# Editing an antibody against Nostoc phycobilisome degradation protein NblA

The NblA target: MNEYDYLRAFVMERFDSEVTTEVDPLHDQHKLLLLQKNYLEAARLETLRDRILQELYIKRARAEEIINWLSLDNQLRRECTT

The starting Fv, numbered sequentially along each chain: VH: EVQLQQSGAELVRPGALVKLSCKASGFTFAIHSMHWVKQRPEQGLEWIGRIFPLTGNTIYDPKFQGKASITADTSSNTAYLQLSSLTSEDTAVYYCARVNQPSGGYGLDYWGQGTSVTVSS VL: DIQMTQSPASLSVSVGETVTITCRASENIRNELAWYQQKQGKSPQLLVYAASNLADGVPSRFSGSGSGTQYSLKINSLQSEDFGNYYCQHFIRSPTYTFGGGTKLEIK

Structure prediction before any mutation:
């Protein structure tokens, strides 16, 4: 039980770290492009950022599903063998 | 029961440094991100930053970069907020709050009682 | 930074009425939005997380809804203890987990 809580916490911390390193710099670039009135490239960057965010959310959800399944499976095996 | 007990009120001079504390009990401190929030008199809530206590990893709002420093001590279950180079704009109530352990999203589900910091000229 | 625009800034209503408070994000926040209640002189309390999930112990007269950039908190059959300030907050990305400007809910 505590083992799976630590795993869930690491999944969330990894997600926050990945957003900081992969998404936040694109936000800064977007602001610069808007200041330069480069609206076409700003829109392209928005699309890229949204795709990266979606991929990170999918990765987080997939990891959470695996942890939940492992927690349930471990509990079922413990109950069946004892 | 989950509790976040914050340190007492501070009356300080401009240019000083203050370190606020937030002692946690009733949950596994190391794996809950701890957030700090500022509220100036008769104003709204302003997010300062957060720490993940197990790793010490911090994230700050750019407005507070260089002003705020967040730390945590897992042996004492205590998070800290240090504010430097204080000005009258830093006069506020400062809250600590923990993040829930969500399946499907984040929220700050438990808050400390707040610490009043008054910077007198 | 993602800007959160909350409306109305204040409301004056009677006990028993139904109100809706809105929060608009400058970007799609993918339902990563929380609502808080703060009564005068007290710490904020979580009402809703992930746009629509009621926090433990929150009365069912509160509900959250919305998607994309538009989100709402609805309070049915207001009670006297519901008056105070309400804030939204996004959790889509660091470092700017910013709050909305707040809505003051007052008794008429």
């Amino acid at each position: 039980m505590n083992e799976y809580d630590y795993l869930r916490a690491f999944v969330m911390e990894r997600f926050d770290s990945e957003v900081t390193t992969e998404v936040d710099p694109l936000h800064d670039q977007h602001k610069l492009l808007l200041l330069q009135k480069n609206y076409l490239e700003a829109a392209r960057l928005e699309t890229l950022r949204d795709r990266i965010l979606q991929e990170l959310y999918i990765k987080r959800a997939r990891a959470e599903e695996i942890i939940n399944w492992l927690s349930l499976d471990n509990q079922l095996r413990r109950e069946c063998t004892t | 029961e989950v509790q976040l007990q914050q340190s007492g009120a501070e009356l300080v001079r401009p240019g000083a440094l203050v370190k606020l504390s937030c002692k946690a009990s009733g949950f596994t401190f190391a794996i809950h991100s701890m957030h700090w929030v500022k509220q100036r008199p008769e104003q709204g809530l302003e997010w300062i930053g957060r720490i993940f206590p197990l790793t010490g990893n911090t994230i700050y709002d750019p407005k507070f970069q260089g002003k705020a420093s967040i730390t945590a001590d897992t042996s004492s279950n205590t998070a800290y907020l240090q504010l430097s180079s204080l000005t009258s704009e830093d006069t506020a109530v400062y809250y600590c709050a923990r993040v829930n352990q969500p399946s499907g999203g984040y929220g700050l589900d438990y808050w400390g009682q707040g610490t009043s910091v008054t910077v007198s000229s | 930074d993602i800007q959160m625009t909350q409306s109305p800034a204040s409301l004056s209503v009677s006990v028993g009425e139904t109100v809706t408070i809105t929060c608009r994000a400058s970007e799609n926040i993918r339902n990563e939005l929380a609502w808080y209640q703060q009564k005068q002189g007290k710490s904020p309390q979580l009402l809703v997380y992930a746009a629509s999930n009621l926090a433990d112990g929150v009365p069912s007269r509160f509900s959250g809804s919305g998607s994309g950039t538009q989100y709402s908190l609805k309070i049915n059959s207001l009670q006297s203890e519901d008056f105070g300030n309400y804030y939204c907050q996004h959790f889509i990305r660091s470092p700017t987990y910013t709050f909305g400007g707040g809505t003051k809910l007052e008794i008429k």

Every structure and binding effect here comes from computation, not experiment.

## Heavy-chain R50L and P102R, light-chain Y97L

Q: These edits fall in CDR-H2, CDR-H3 and CDR-L3 of the starting design, our baseline, whose position on the target is uncertain. Would predicted binding be weaker or stronger?

A: Weaker, most likely. The variant cannot be placed reliably either, so contacts offer no explanation.

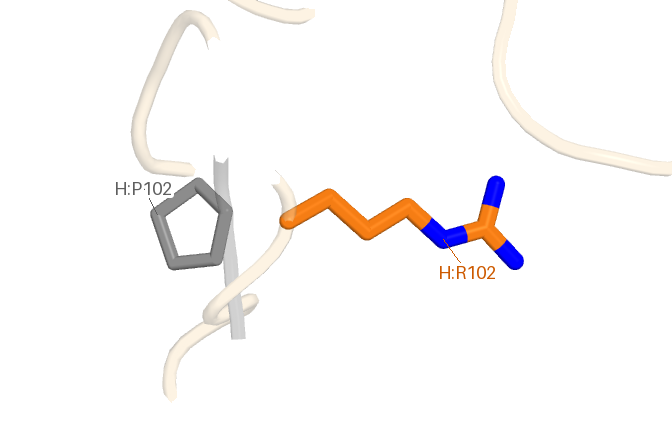
Heavy-chain P102R, with the old binder overlaid on the new pose (old side chain gray, new orange; target residues, blue elsewhere, are too distant to draw). Dashes in these pictures mark polar contacts in a single prediction; the description keeps to bonds found in a majority of the models.

## Light-chain R93K

Q: Arg93 in CDR-L3 has no trustworthy contacts yet. Is lysine predicted to be better, worse or a tie?

A: Worse. The charge is preserved, but with both poses uncertain, the cause is unclear.

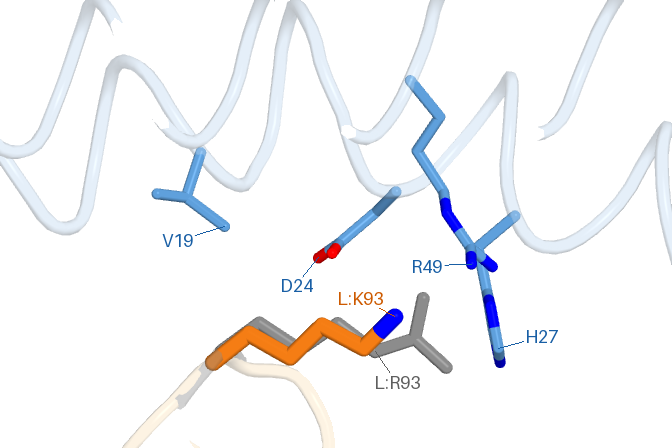
Light-chain R93K with target Val19, Asp24, His27 and Arg49.

## Heavy-chain A30E

Q: Ala30 in CDR-H1, also without reliable contacts, becomes glutamate. Is this a stronger or weaker binder in the model?

A: Stronger. A credible pose emerges, with Glu30 lying against target Tyr6 and hydrogen bonding to it. Alanine's side chain is too short and cannot form that bond, so glutamate may supply an anchor. A30E joins the baseline.

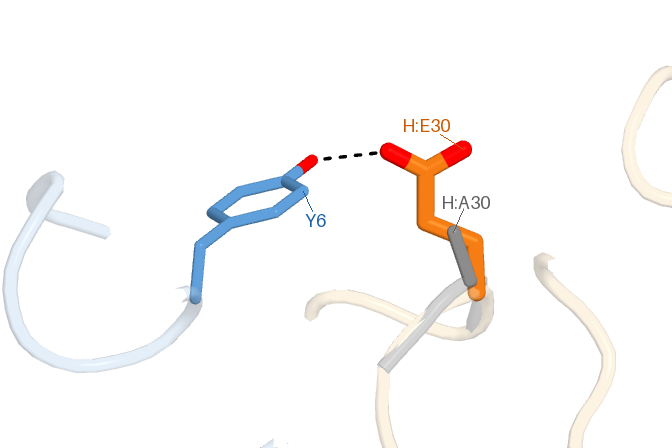
Heavy-chain A30E with target Tyr6.

## Light-chain S94R

Q: Ser94 in CDR-L3 only grazes target His27. Does arginine favour predicted binding or disfavour it?

A: Neither, it seems. Arg94 forms a salt bridge with target Asp50 and rests against Arg49 and Leu53. Repulsion from Arg49 may cancel the gain, and serine stays.

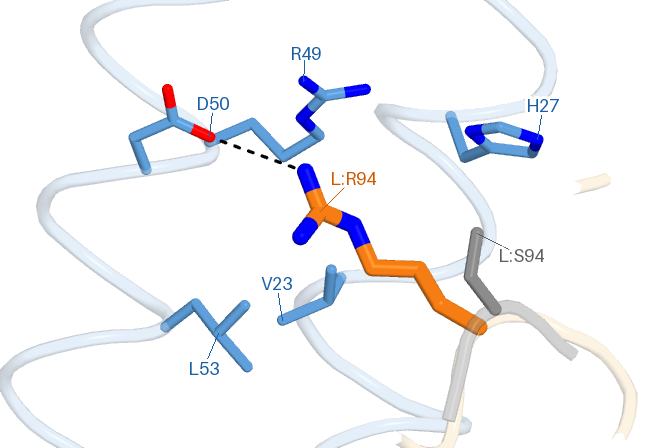
Light-chain S94R with target Val23, His27, Arg49, Asp50 and Leu53.

## Heavy-chain S33A

Q: Ser33 in CDR-H1 has no lasting contact with the target. Which way does predicted binding move with alanine?

A: Downward, and the pose becomes uncertain. No lost contact explains this, though the hydroxyl might support the antibody's own loops.

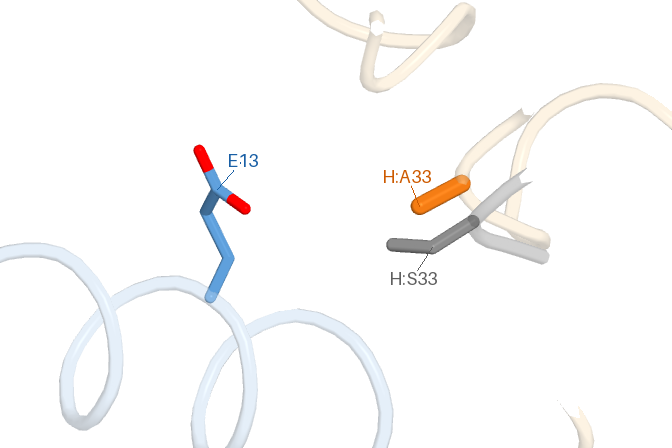
Heavy-chain S33A with target Glu13.

## Heavy-chain I31L, T55I and G104D

Q: Ile31 nestles against target Asp5, Tyr6 and Ala9, Thr55 brushes Glu13, and Gly104 has no consistent partner. Would this variant be expected to bind more weakly or more strongly?

A: Probably neither. It adopts a different pose, with Leu31 on target Tyr39, Ile55 on Thr47 and Asp104 unengaged. The tie therefore says little about these residues at the earlier site, and the baseline stands.

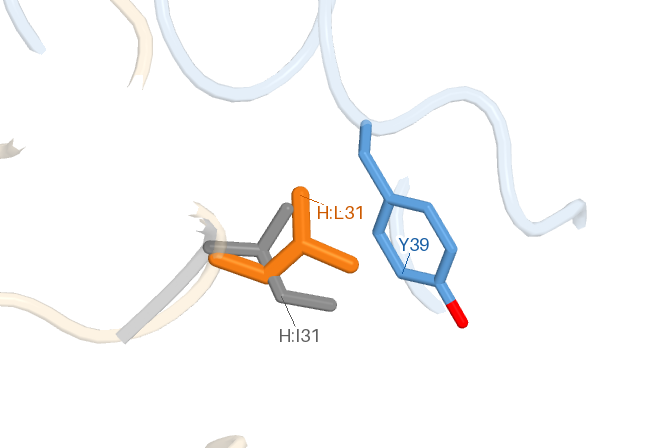
Heavy-chain I31L with target Tyr39, the old binder overlaid on the new pose.

## Heavy-chain P102R

Q: Pro102 in CDR-H3 sits against target Arg8 and Met12. With arginine as the only edit, is the prediction better, worse or a tie?

A: Better, although Arg102 holds no contact of its own. Heavy-chain Phe52 gains target Phe10, while heavy-chain Ile31 leaves Ala9. Light-chain Arg93 loses its hydrogen bond to target Thr20 and approaches the like-charged Arg49.

Removing proline's backbone constraint may let the loop settle differently. P102R is kept, despite belonging to an earlier variant that fared worse with other companions and without Glu30.

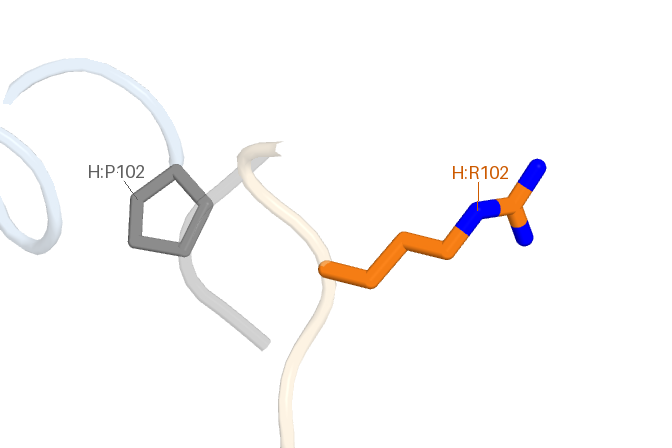
Heavy-chain P102R, the old binder overlaid on the new pose, with no target residue near enough to draw.

## Heavy-chain Q101K, light-chain E27D and R30I

Q: Heavy-chain Gln101 rests on target Ala9. In CDR-L1, Glu27 skims target Arg49 and Arg30 lies on Tyr57. Is the variant a stronger or weaker predicted binder?

A: Weaker. Asp27 gains a salt bridge to target Arg49 and Ile30 keeps Tyr57, but Lys101 only brushes Arg8, Ala9 and Met12. Heavy-chain Phe52 also leaves target Phe10. Lysine may suit this partly nonpolar patch poorly, though its effect is not isolated.

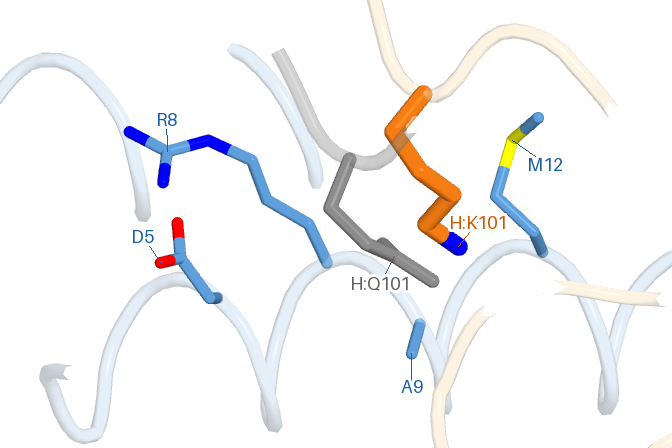
Heavy-chain Q101K with target Asp5, Arg8, Ala9 and Met12.

## Light-chain R30Y, I92V and Y97R

Q: Arg30 and Ile92 both lean on target Tyr57, and Ile92's backbone hydrogen bonds to Arg60. Tyr97 hydrogen bonds to target Asp16. Do these edits favour or disfavour modelled binding?

A: They favour it. Tyr30 covers target Leu53 and Tyr57, and Arg97 makes a salt bridge with Asp16, while Val92 retains only glancing contacts. Heavy-chain Gly104's backbone and light-chain Ser94 gain hydrogen bonds to target Glu64 and Thr20, respectively.

A ring on a hydrophobic patch and a positive charge beside an acid are both plausible contributors. All three edits enter the baseline together.

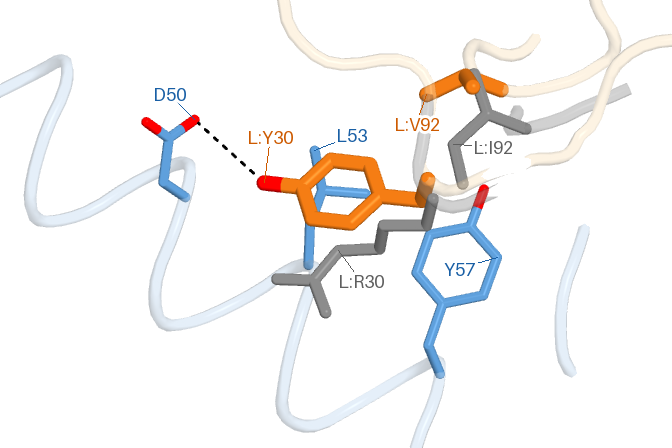
Light-chain R30Y and I92V with target Asp50, Leu53 and Tyr57, the old binder overlaid on the new pose.

## Heavy-chain I31S, R50S and F52D

Q: Ile31 touches target Asp5, Tyr6 and Ala9. In CDR-H2, Arg50 forms salt bridges with target Glu13 and Asp16, and Phe52 lies across Ala9, Phe10 and Glu13. In which direction does predicted binding go?

A: Sharply downward, with no dependable pose left. The edits remove two hydrophobic side chains and a positive charge, and introduce an acid where Phe52 met target Glu13. Any of these could hurt.

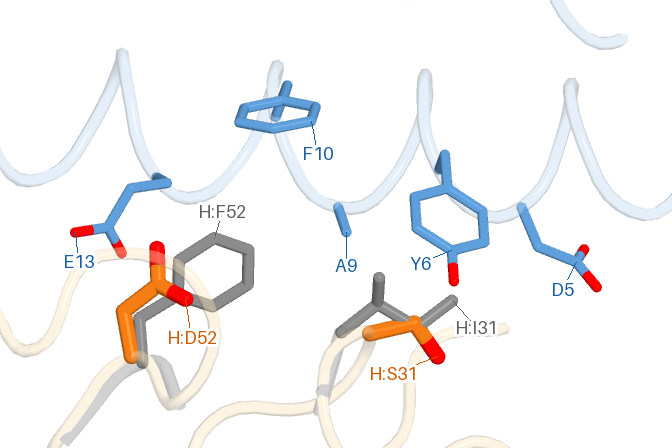
Heavy-chain I31S and F52D with target Asp5, Tyr6, Ala9, Phe10 and Glu13, the variant overlaid on the baseline pose.

## Heavy-chain F52W and S103T, light-chain V92G

Q: Phe52 covers target Ala9, Phe10 and Glu13, while Ser103 touches Glu64 and hydrogen bonds to Asn68. Light-chain Val92 grazes target Val19, Leu53 and Tyr57. Would predicted binding be weaker or stronger?

A: Much weaker, most likely, and the placement becomes unreliable. Tryptophan and threonine may crowd their sites, and glycine may loosen CDR-L3, but these possibilities cannot be separated.

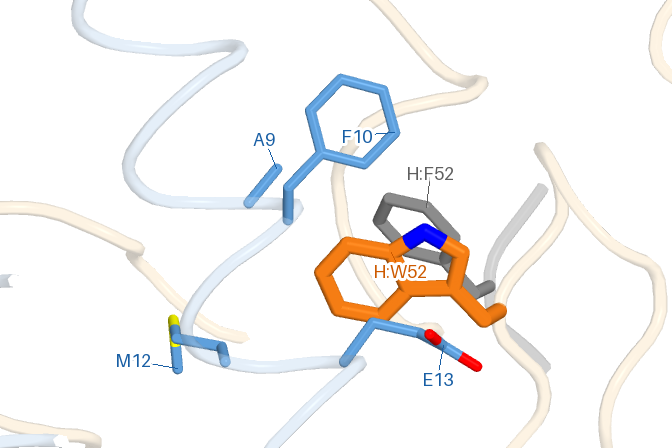
Heavy-chain F52W with target Ala9, Phe10, Met12 and Glu13.

## Heavy-chain R102N

Q: Arg102 has no persistent target contact. Does asparagine compute as better, worse or a tie?

A: A tie. Asn102 is just as unengaged, while light-chain Arg93 swaps its proximity to target Arg49 for a salt bridge with Asp24. This suggests the earlier gain at 102 owed more to losing proline than to adding charge. The baseline keeps arginine.

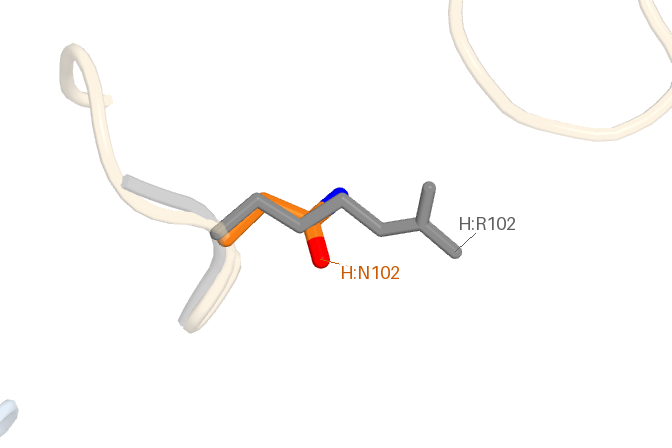
Heavy-chain R102N, with no target residue near enough to draw.

## Heavy-chain F52Y, light-chain S94H and P95N

Q: Phe52 contacts target Ala9, Phe10 and Glu13. In CDR-L3, Ser94 hydrogen bonds to target Thr20 and Pro95 brushes Asp24. Is this variant predicted to be stronger or weaker?

A: Weaker. Tyr52 keeps target Ala9 and Glu13 but loses Phe10, as does heavy-chain Leu54. His94 trades the hydrogen bond for packing against target Asp24, and Asn95 finds no regular partner. Poorer coverage of Phe10 may contribute, as may the altered light-chain loop.

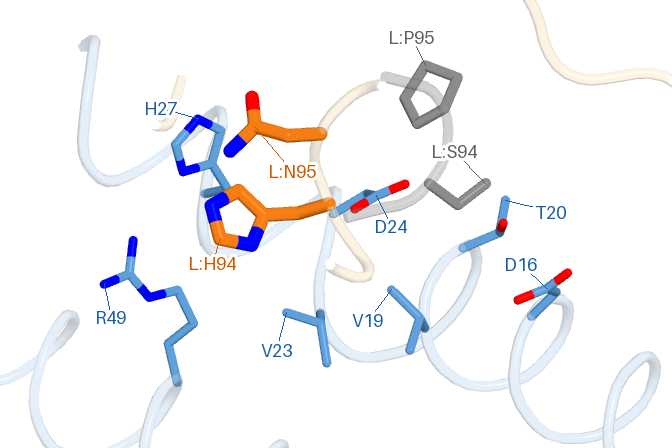
Light-chain S94H and P95N with target Asp16, Val19, Thr20, Val23, Asp24, His27 and Arg49.

## Heavy-chain F52V and G105S, light-chain F91Y

Q: Phe52 spans target Ala9, Phe10 and Glu13. Heavy-chain Gly105 just reaches target Arg60, and light-chain Phe91 skims Tyr57. Do the edits favour or disfavour predicted binding?

A: They strongly disfavour it, leaving the pose unresolved. Every variant replacing Phe52 has fared worse, which hints that its size and nonpolar ring suit the site. Each also carried other edits, however.

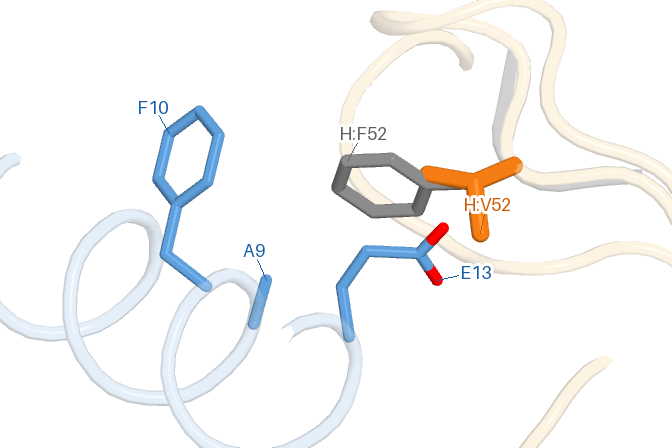
Heavy-chain F52V with target Ala9, Phe10 and Glu13, the variant overlaid on the baseline pose.

## Heavy-chain Y106S, light-chain E27Y and E32Y

Q: Tyr106 in CDR-H3 lies on target Met12 and hydrogen bonds to its backbone and to Asp16. Light-chain Glu27 and Glu32 form salt bridges with target Arg49 and Arg60, respectively, and Glu32 also touches Tyr57. Which way does modelled binding shift?

A: Downward. Ser106 no longer engages the target. Tyr27 settles on target Leu53, and Tyr32 on Tyr57 and Arg60, but both salt bridges disappear. The new packing probably cannot repay these combined losses.

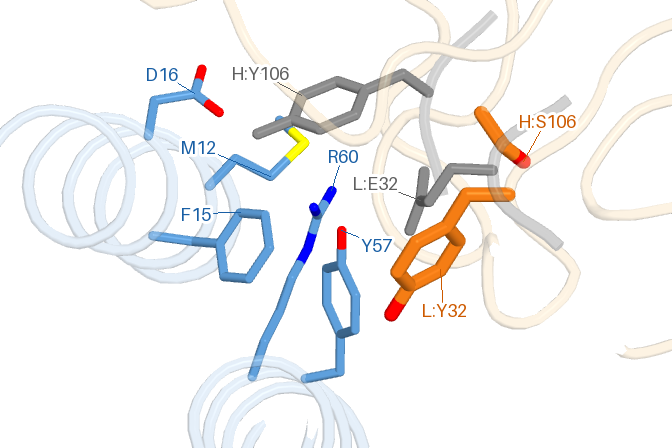
Light-chain E32Y and heavy-chain Y106S with target Met12, Phe15, Asp16, Tyr57 and Arg60.

## Heavy-chain I31H, light-chain R93W and S94Y

Q: Ile31 meets target Asp5, Tyr6 and Ala9. Light-chain Arg93 presses against the like-charged target Arg49, and Ser94 hydrogen bonds to Thr20. Would the variant be expected to bind more weakly or more strongly?

A: Far more weakly, and no convincing pose remains. Any relief from charge repulsion is outweighed, perhaps because three new rings are hard to accommodate.

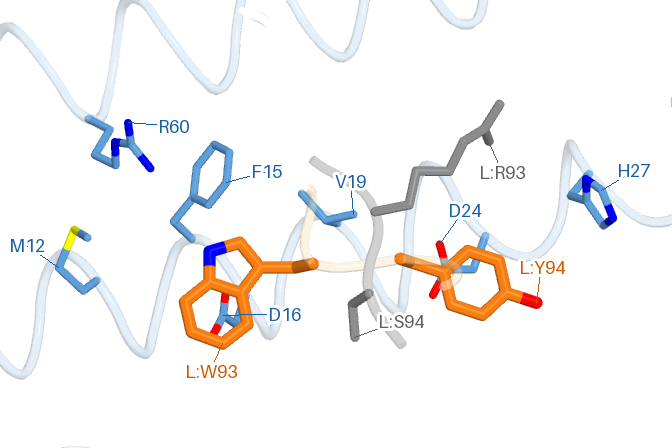
Light-chain R93W and S94Y with target Met12, Phe15, Asp16, Val19, Asp24, His27 and Arg60, the variant overlaid on the baseline pose.

## Heavy-chain E30A, S103Q and G104E

Q: Glu30 touches and hydrogen bonds to target Tyr6. Ser103 contacts target Glu64 and bonds to Asn68, while Gly104's backbone bonds to Glu64. Is the prediction better, worse or a tie?

A: Far worse. Ala30 and Glu104 lack stable contacts, Gln103 moves to target Arg8, and heavy-chain Thr28 also loses Tyr6. The result fits the earlier benefit of Glu30, although the CDR-H3 edits may share responsibility.

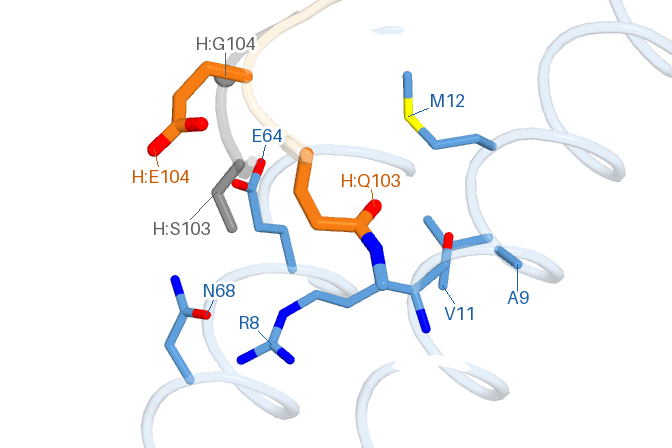
Heavy-chain S103Q and G104E with target Arg8, Ala9, Val11, Met12, Glu64 and Asn68.

## Heavy-chain I59V, Q101M and R102N

Q: Ile59 in CDR-H2 grazes target Asp16 and Thr20, Gln101 rests on Ala9, and Arg102 has no settled partner. Is the variant a stronger or weaker binder in the model?

A: Stronger. Met101 reaches target Ala9, Met12 and Glu13, Asn102 touches Asp5 and hydrogen bonds to its backbone, and Val59 only brushes Thr20. Light-chain Glu32 gains a hydrogen bond to target Tyr57, while heavy-chain Ser103 and Gly104 lose theirs to Asn68 and Glu64.

Since R102N alone tied, methionine's flexible, nonpolar side chain is a plausible contributor, though Val59 or the combination could matter too. All three edits are kept.

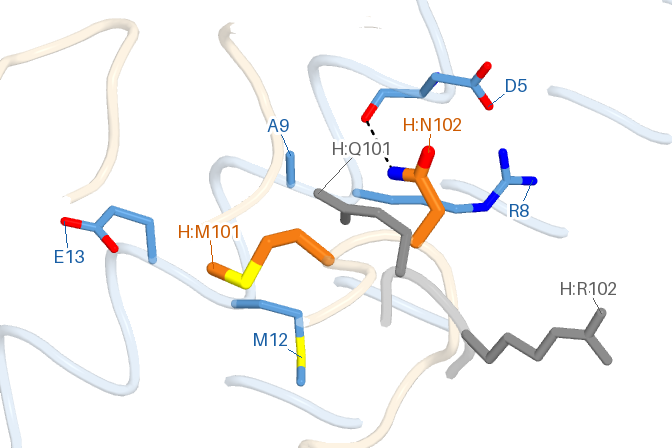
Heavy-chain Q101M and R102N with target Asp5, Arg8, Ala9, Met12 and Glu13, the old binder overlaid on the new pose.

## What NblA wants from a binder

That last variant is the best overall: VH: EVQLQQSGAELVRPGALVKLSCKASGFTFEIHSMHWVKQRPEQGLEWIGRIFPLTGNTVYDPKFQGKASITADTSSNTAYLQLSSLTSEDTAVYYCARVNMNSGGYGLDYWGQGTSVTVSS VL: DIQMTQSPASLSVSVGETVTITCRASENIYNELAWYQQKQGKSPQLLVYAASNLADGVPSRFSGSGSGTQYSLKINSLQSEDFGNYYCQHFVRSPTRTFGGGTKLEIK

Relative to the start, it carries heavy-chain A30E, I59V, Q101M and P102N, and light-chain R30Y, I92V and Y97R. Its predicted binding is far better, with moderate confidence in the modelled interface.

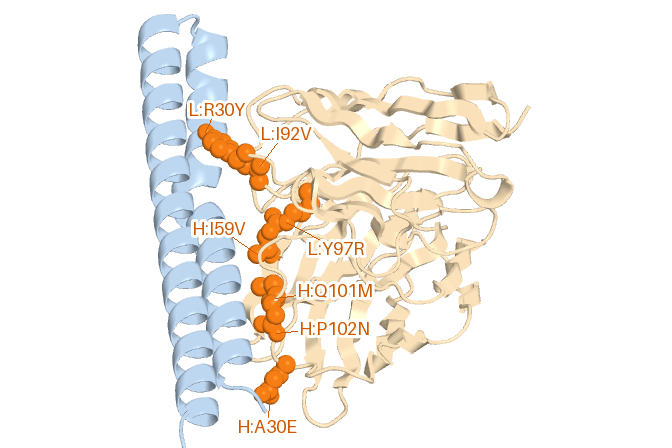
The final complex, with the target pale blue, the binder pale orange and side chains changed from the start as orange spheres.

Along the target's helical surface from Asp5 to Phe15, the predictions favor hydrophobic packing supported by hydrogen bonds. Heavy-chain Glu30 has the clearest evidence, and it surrounds target Tyr6 together with Thr28, Ile31 and Leu54. Heavy-chain Phe52 and Met101 cover target Ala9 and Glu13, while Tyr106 covers Met12 and Phe15. Heavy-chain position 102 accepts arginine or asparagine and seems better without proline.

The predictions also favor complementary charges: heavy-chain Arg50 facing target Glu13 and Asp16, light-chain Arg97 facing Asp16, and light-chain Glu27 and Glu32 facing Arg49 and Arg60. An aromatic residue at light-chain position 30 suits target Leu53 and Tyr57. Light-chain Arg93 and the backbone of Ser94 add hydrogen bonds to target His27 and Asp24, respectively.

The models argue against replacing heavy-chain Ser33, Phe52 or Tyr106, enlarging heavy-chain Ser103, removing the salt bridges, or putting rings at light-chain positions 93 and 94. Apart from Ser33, these cautions rest on combined edits, so they are less certain for any single position.